# Side-chain edits to a minibinder for an RNF19B-like ligase

The starting design is a 91-residue minibinder that rests its first two helices against an E3 ubiquitin-protein ligase RNF19B-like protein from Cypriniformes. All structures and effects on binding come from computational prediction rather than measurement.

Target sequence: MSETMKKFTPRDKGIKLVSKPNDFDKYDDEPDVLRAVLSCGHITDPETLTNCCQTQLDRGQTEFKCPVCEETWPYDEVRKLAKLTLDEKSSFEEKLGTNTVKNLVDFRVVSTFLPCRSNKH

Starting design: SNSELIRELEKIKRIFKFTNSKNVIKQMFIVLLEILRFRLDDDDDDDDGNYEIYFKIIKLLVDILEKNPDYISEEYKKEAVELIEKVIKKQ

Here is the predicted structure of the unmutated complex.
């Protein structure tokens, strides 16, 4: 257990920083804490965003979605706002890649060996 | 369906922009070749949607070879050239 909690400071550039409560953690409401506004409008901190996105990757997702409004968060935004470390970037990018390729592999199996019944309505 | 495949190919395109993983890039190349091969072997000339798929896959194959040629075996490179030539000849 050697990691420190990731947080925002005024020196963080290119991020819309506010002192509003966290939309994803009801206990994180200290008024003097800087938090980021995501593209969907919700407010988060780096650790909460990291954990949320990790959970989505572990479920096999190929895109990051807001759990409240389901808008897609671009990876460029996630990388910046979650303040991903080098190790976290490497892990996220590998998992995004393998999840995305696995979906295409699964599509190939259906296309090669089974009729595509999903085209009928 | 073709629209589902196009959507998955767009996801591959986005992942390719940021990945440096040899494993991911190799698997990506292999599955793209297999889809292209299958589509060419099963091609009815009546389906104009196939050419959109062919060219999207070819663009990705070429992009991988331009960026990471050393990740791809000579055998797979040779197959890619052969399949691309087949697409060009069908025009």
């Amino acid at each position: 257990m050697s990691e420190t909690m990731k947080k925002f400071t005024p020196r963080d550039k290119g991020i819309k920083l506010v002192s509003k409560p966290n939309d994803f953690d009801k206990y994180d409401d200290e008024p003097d804490v800087l938090r980021a506004v995501l593209s969907c409008g919700h407010i988060t901190d780096p650790e909460t965003l990291t954990n949320c996105c990790q959970t989505q990757l572990d479920r096999g997702q190929t895109e990051f979605k807001c759990p409240v409004c389901e808008e897609t968060w671009p990876y460029d935004e996630v990388r910046k706002l979650a303040k991903l470390t080098l190790d976290e970037k490497s892990s996220f990018e590998e998992k995004l890649g393998t999840n995305t390729v696995k979906n295409l592999v699964d599509f190939r199996v259906v296309s090669t060996f089974l009729p595509c019944r999903s085209n009928k309505h | 369906s073709n629209s589902e495949l196009i959507r998955e190919l767009e996801k591959i395109k986005r992942i390719f922009k940021f990945t440096n993983s040899k494993n991911v890039i190799k698997q990506m190349f292999i599955v793209l070749l297999e889809i292209l091969r299958f589509r060419l072997d099963d091609d009815d000339d009546d389906d104009d949607g196939n050419y959109e798929i062919y060219f999207k896959i070819i663009k990705l194959l070429v992009d991988i070879l331009e960026k990471n040629p050393d990740y791809i075996s000579e055998e797979y490179k040779k197959e890619a050239v052969e399949l691309i030539e087949k697409v060009i000849k069908k025009q």

Binder Ile12, Ile15, Val24, Val31 and Ile35 lie along a helical stretch of the target from Leu96 to Arg108. Binder Phe18 meets target Tyr75, Glu93 and Leu96, while binder Arg14 and Glu34 form salt bridges with target Glu63 and Arg108, respectively. Each variant is compared with the parent sequence, the best design so far.

## Glutamate 4 to leucine

Glu4, in helix 1, grazes target Phe107. With leucine here, predicted affinity stays about where it was. Leu4 sits against the ring, and binder Gln27 gains contact with target Val101, but this extra packing apparently adds little. The edit is not kept.

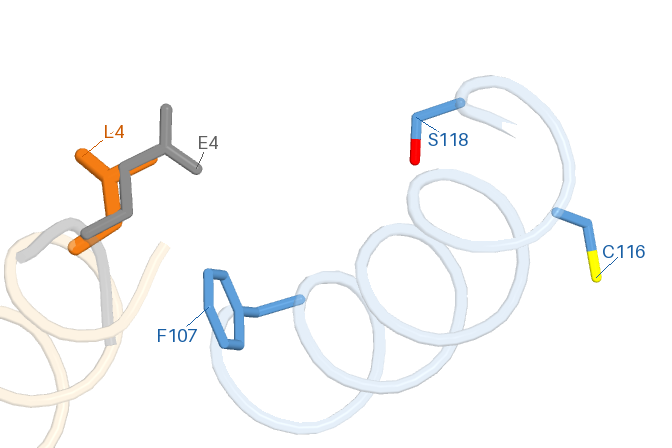
Glutamate 4 to leucine near target Phe107, Cys116 and Ser118, with the old side chain gray, the new one orange and target residues blue. Only one of the repeated predictions is pictured each time, with dashes for its possible hydrogen bonds; the text goes by what most predictions agree on, which may be fewer bonds.

## Arginine 14 to tyrosine

Arg14, in helix 1, pairs with target Glu63. With this edit, affinity will probably increase. Tyr14 trades the salt bridge for hydrogen bonds to the backbone of target Tyr75 and Asp76. Binder Phe18 gains target Asp76 and Arg79 but loses Leu96, and binder Ile15 loses target Thr100. A rigid ring presenting a hydroxyl may anchor this edge better than a flexible charge. This variant becomes the parent sequence.

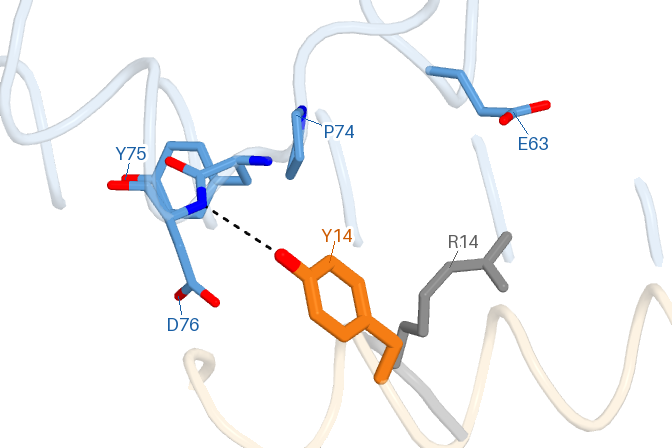
Arginine 14 to tyrosine, with target Glu63, Pro74, Tyr75 and Asp76.

## Valine 24 to leucine

Val24, in helix 2, rests on target Gly97. The predicted annotation for leucine is affinity-reducing. Leu24 reaches target Glu94 and Thr98 as well, and binder Glu8 gains target Leu104. However, binder Ile12 loses target Val101, and binder Glu34 and Ile35 lose packing against target Arg108. Glycine allows a close approach, so the longer side chain may wedge the helices apart. Valine stays.

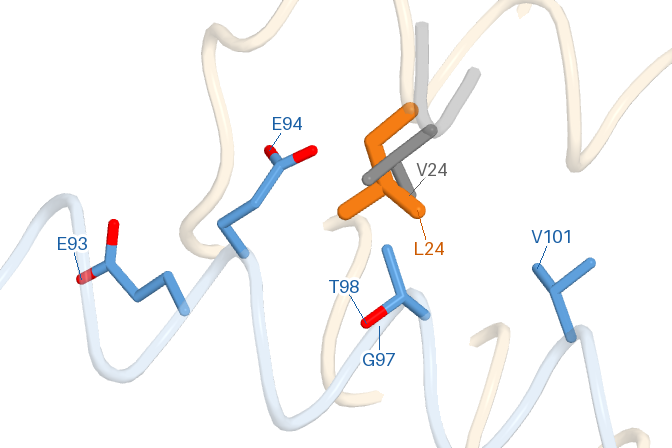
Valine 24 to leucine, with target Glu93, Glu94, Gly97, Thr98 and Val101.

## Aspartate 47 to serine

Asp47 lies in an acidic loop with no lasting target contact. Introducing serine leaves predicted affinity essentially unchanged. Ser47 is equally detached, which probably explains the indifference, and the edit is dropped.

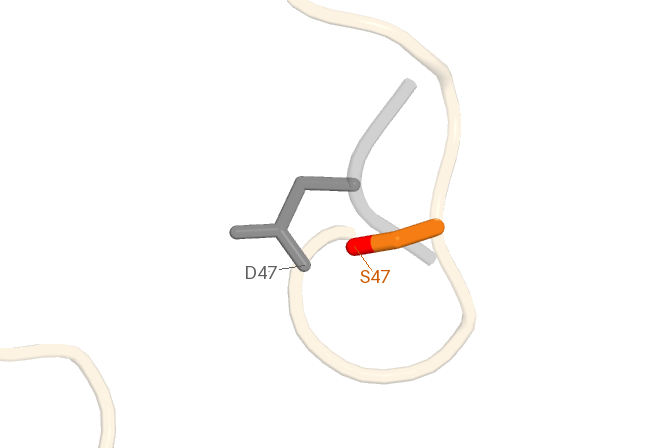
Aspartate 47 to serine, with no target residue near enough to draw.

## Lysine 11 to asparagine and threonine 19 to isoleucine

Lys11, in helix 1, hydrogen-bonds to target Thr62 and forms a salt bridge with Glu63. Thr19, in the following loop, has no stable partner. With both edits, predicted affinity rises.

Asn11 gives up the salt bridge but hydrogen-bonds to target Thr62, now including its backbone, while Ile19 covers target Gly97. Binder Tyr14 and Lys17 gain polar contacts with target Asp76, although binder Ile12, Ile15 and Phe18 each lose some packing. The short amide and the new hydrophobic contact could each help, and their effects cannot be separated. Both enter the parent sequence.

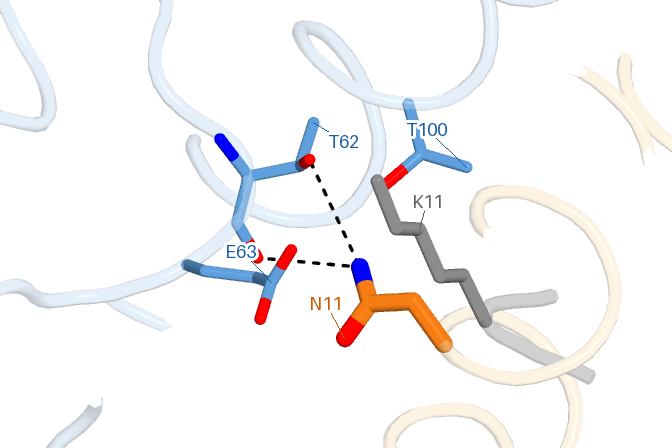
Lysine 11 to asparagine, with target Thr62, Glu63 and Thr100.

## Aspartate 43 to isoleucine

Asp43, in the acidic loop, makes no persistent target contact. With isoleucine, affinity will probably stay put. Ile43 finds no target surface to bury itself against, and the parent sequence stands.

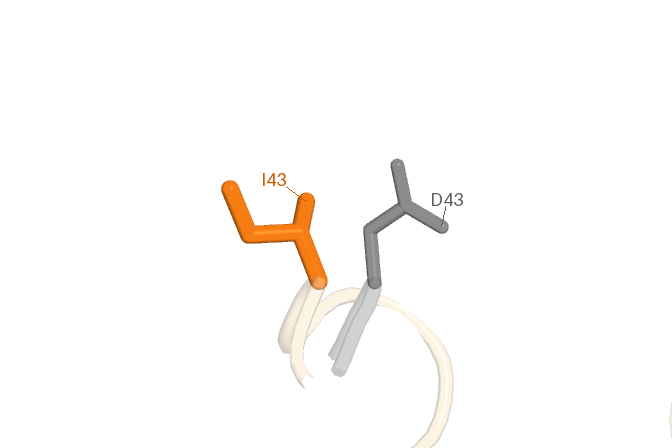
Aspartate 43 to isoleucine, with no target residue within drawing range.

## Tyrosine 14 to leucine and methionine 28 to lysine

Tyr14 hydrogen-bonds to target Tyr75 and Asp76, while Met28, in helix 2, brushes target Thr100, Val101 and Leu104. The predicted annotation for the pair is strongly affinity-reducing. The binder can no longer be placed reliably, so new contacts cannot be read. Leucine lacks the hydrogen-bonding hydroxyl, and lysine brings charge toward a largely nonpolar surface. Either or both could be responsible, and neither is kept.

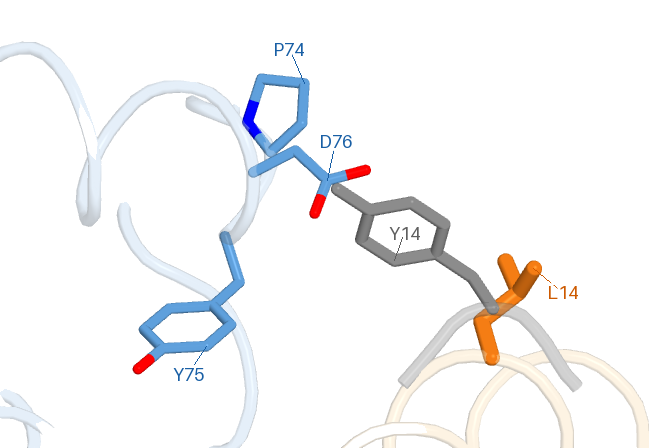
Tyrosine 14 to leucine, with target Pro74, Tyr75 and Asp76.

## Arginine 7 to lysine and glutamate 34 to alanine

Arg7, in helix 1, pairs with target Glu63 near the like-charged Lys65. Glu34, in helix 2, lies against target Arg108 and forms a salt bridge with it. Introducing both edits decreases predicted affinity.

Lys7 preserves arginine's interactions, whereas Ala34 touches target Arg108 without pairing with its charge. Binder Asn11 and Ile35 lose packing against target Glu63 and Phe107, respectively. The missing salt bridge is a plausible cause, though neither edit is tested alone. Both are discarded.

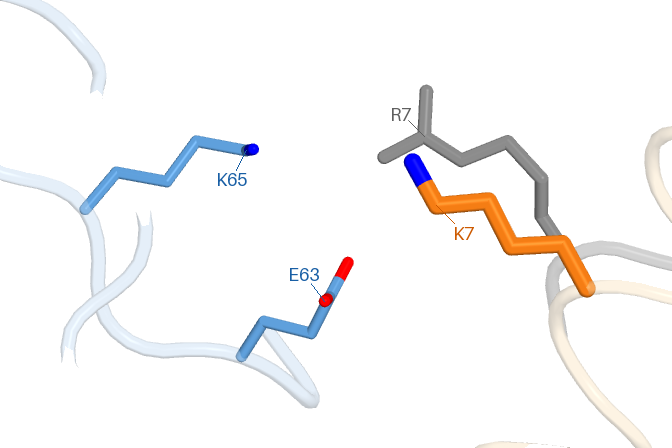
Arginine 7 to lysine, with target Glu63 and Lys65.

## Arginine 39 to methionine

Arg39, in helix 2, has no regular partner on the target. With methionine, computed affinity holds roughly level. Met39 also makes no lasting contact. Binder Glu8 gains target Asn103 while binder Glu4 loses target Phe107, with no evident net benefit. Arginine stays.

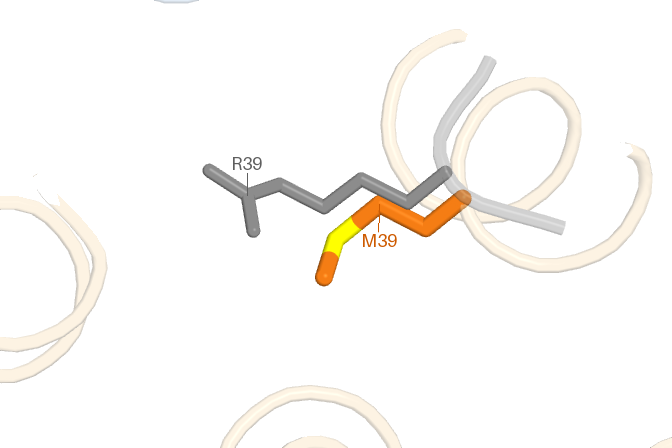
Arginine 39 to methionine, with no target residue close enough to show.

## Aspartate 42 to valine

Asp42, at the end of helix 2, does not engage the target consistently. With valine, affinity is expected to stay about the same. Val42 gains no partner and is not kept. Binder Asn11 and Ile35 lose the same packing as in the Lys7 and Ala34 variant, suggesting that those losses alone do not explain that earlier decline.

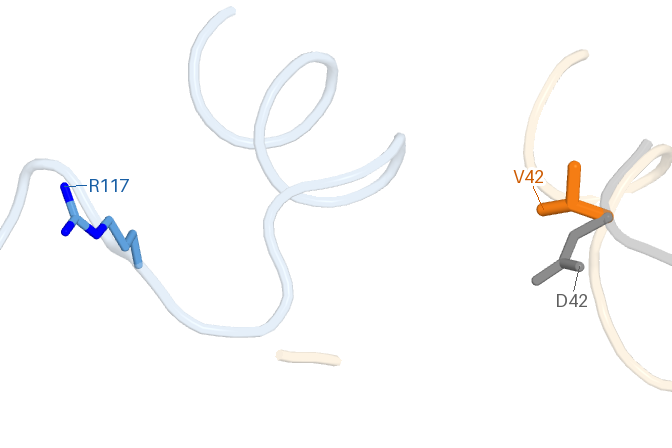
Aspartate 42 to valine, with target Arg117.

## Glutamate 8 to leucine and lysine 59 to glutamate

Glu8, in helix 1, lightly touches target Thr62 and Asn103, while Lys59, in helix 3, has no sustained contact. The predicted annotation for the pair is affinity-neutral. Leu8 nestles against target Asn103, Leu104 and Phe107, and Glu59 remains unengaged. As at position 4, added packing near that ring brings no evident gain. Neither edit is retained.

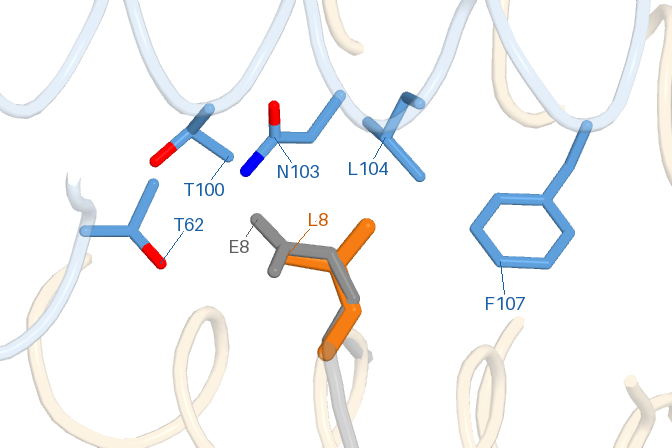
Glutamate 8 to leucine, with target Thr62, Thr100, Asn103, Leu104 and Phe107.

## Isoleucine 12 to alanine

Ile12, in helix 1, presses against target Thr100 and Leu104. Introducing alanine increases predicted affinity. Ala12 only skims those residues, but binder Glu8, Ile15 and Phe18 gain contact with target Asn103, Leu96 and Asp76, respectively. The losses include binder Lys17's salt bridge to target Asp76 and binder Leu32's contact with target Leu104. Removing bulk may let helix 1 settle more comfortably. Ala12 joins the parent sequence.

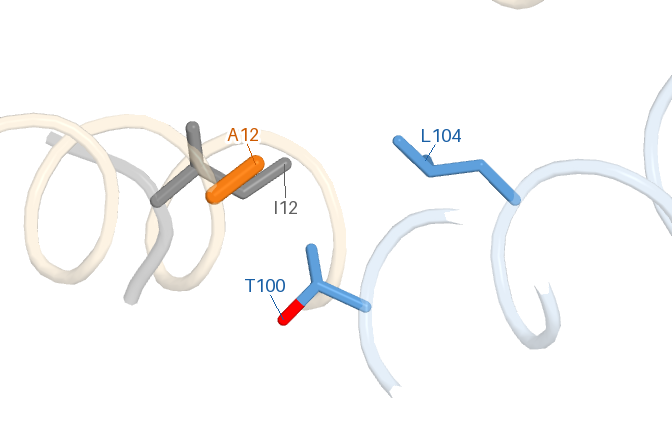
Isoleucine 12 to alanine, with target Thr100 and Leu104.

## Phenylalanine 38 to asparagine

Phe38, in helix 2, leans on target Arg108. With asparagine, predicted affinity stays near its previous level. Asn38 keeps that contact and adds a hydrogen bond to the arginine's backbone, perhaps offsetting the loss of the ring. The edit is not kept.

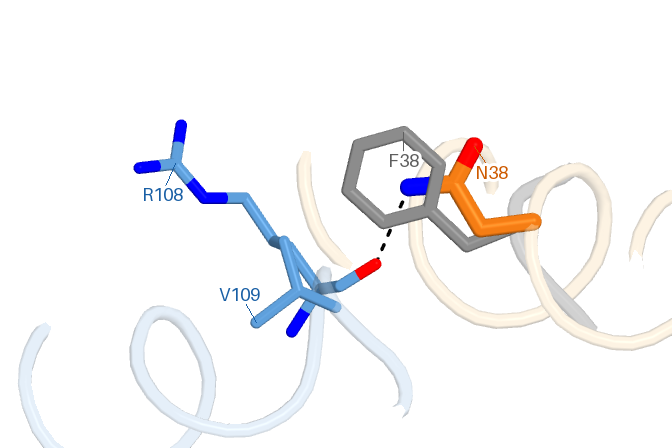
Phenylalanine 38 to asparagine, with target Arg108 and Val109.

## Phenylalanine 38 to glutamate

The parent sequence still has Phe38 against target Arg108. With glutamate, affinity will probably change little. Glu38 touches target Arg108 and Val109 and hydrogen-bonds to the latter's backbone. This position seems to tolerate aromatic, polar and acidic side chains alike. Phenylalanine stays.

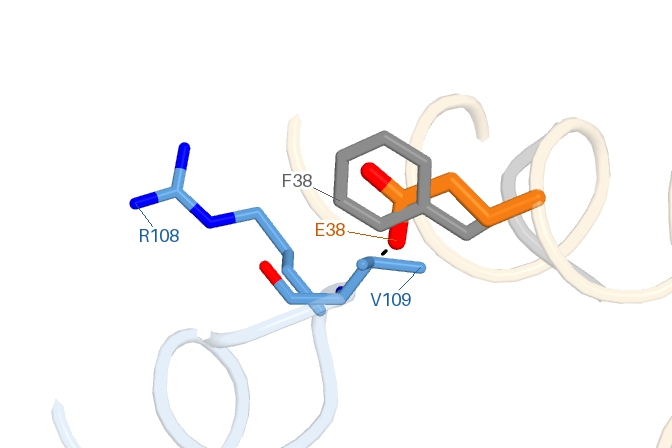
Phenylalanine 38 to glutamate, with target Arg108 and Val109.

## Glutamine 27 to alanine

Gln27, in helix 2, contacts target Val101. The predicted annotation for alanine is affinity-neutral. Ala27 preserves the contact, suggesting that the amide contributes little. The parent sequence is unchanged.

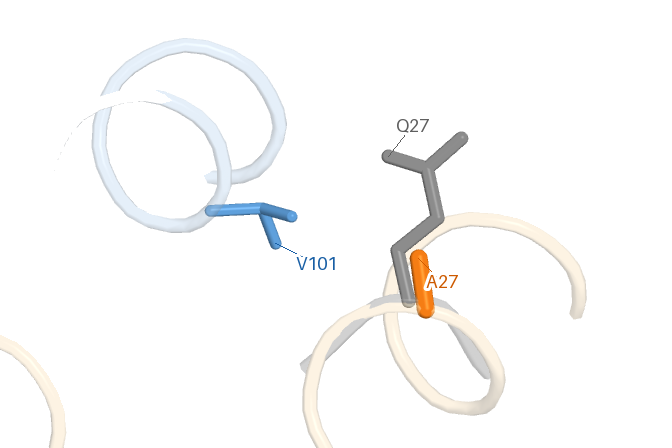
Glutamine 27 to alanine, with target Val101.

## Phenylalanine 18 to isoleucine

Phe18, in helix 1, fits among target Tyr75, Asp76, Arg79 and Glu93. Introducing isoleucine lowers predicted affinity. Ile18 reaches only target Tyr75 and Glu93. Binder Tyr14 also loses its hydrogen bonds to target Asp76, and binder Met28 loses target Val101. The broad ring probably both fills this site and steadies the neighbouring tyrosine. Phenylalanine stays.

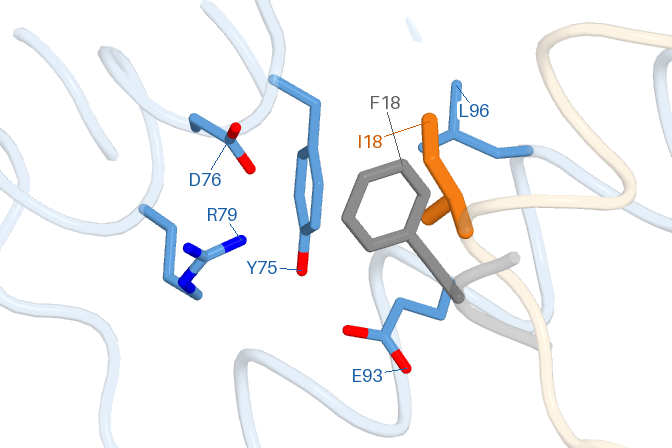
Phenylalanine 18 to isoleucine, with target Tyr75, Asp76, Arg79, Glu93 and Leu96.

## Asparagine 2 to lysine and aspartate 43 to isoleucine

Neither Asn2, in helix 1, nor the loop residue Asp43 maintains a target contact. With both edits, predicted affinity stays about where it was. Lys2 and Ile43 likewise remain unengaged, consistent with the earlier result at position 43. Neither is kept.

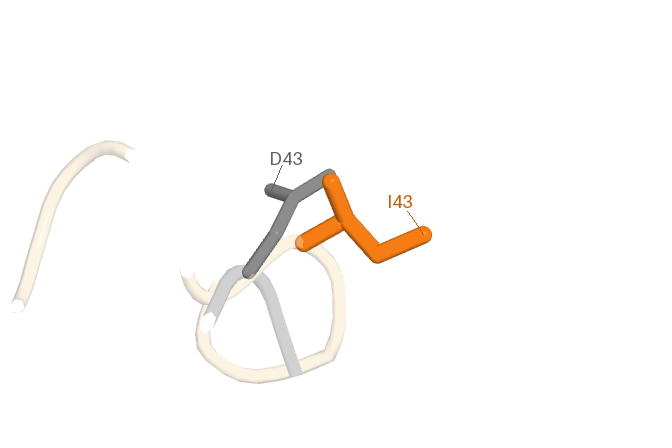
Aspartate 43 to isoleucine, with no target residue nearby to draw.

## The resulting design

The best design overall carries lysine 11 to asparagine, isoleucine 12 to alanine, arginine 14 to tyrosine and threonine 19 to isoleucine. It is predicted to bind far better than the starting design, with a confidently modelled interface.

Final sequence: SNSELIRELENAKYIFKFINSKNVIKQMFIVLLEILRFRLDDDDDDDDGNYEIYFKIIKLLVDILEKNPDYISEEYKKEAVELIEKVIKKQ

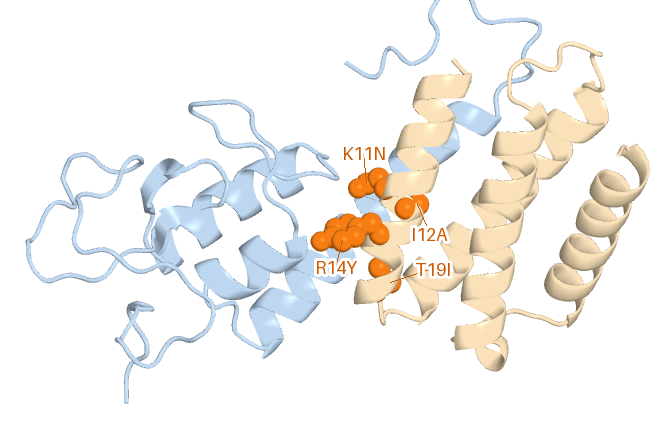
The whole final complex, with the target pale blue, the binder pale orange and side chains that differ from the start as orange spheres.

## What this target wants from a binder

The predictions favor an aromatic pair on binder helix 1: Tyr14 hydrogen-bonding to target Tyr75 and Asp76, and Phe18 filling the site between those residues, Arg79 and Glu93. They also favor binder Asn11 at target Thr62 together with binder Ile19 over target Gly97, a combination tested only as a pair.

Along the target's helical face, fit appears to matter more than bulk. Alanine is preferred to isoleucine at binder position 12, and valine to leucine at 24. Binder Ile15, Met28, Val31 and Ile35 supply nonpolar packing across target Leu96, Val101, Leu104 and Val105, and an acidic residue at binder position 34 is probably worth keeping opposite target Arg108.

The predictions discourage crowding target Gly97 from position 24, replacing the ring at 18 with isoleucine, and combining leucine at 14 with lysine at 28. Binder positions 27 and 38 tolerate the substitutions tried, while extra hydrophobic bulk near target Phe107 and edits away from the interface bring no clear predicted gain.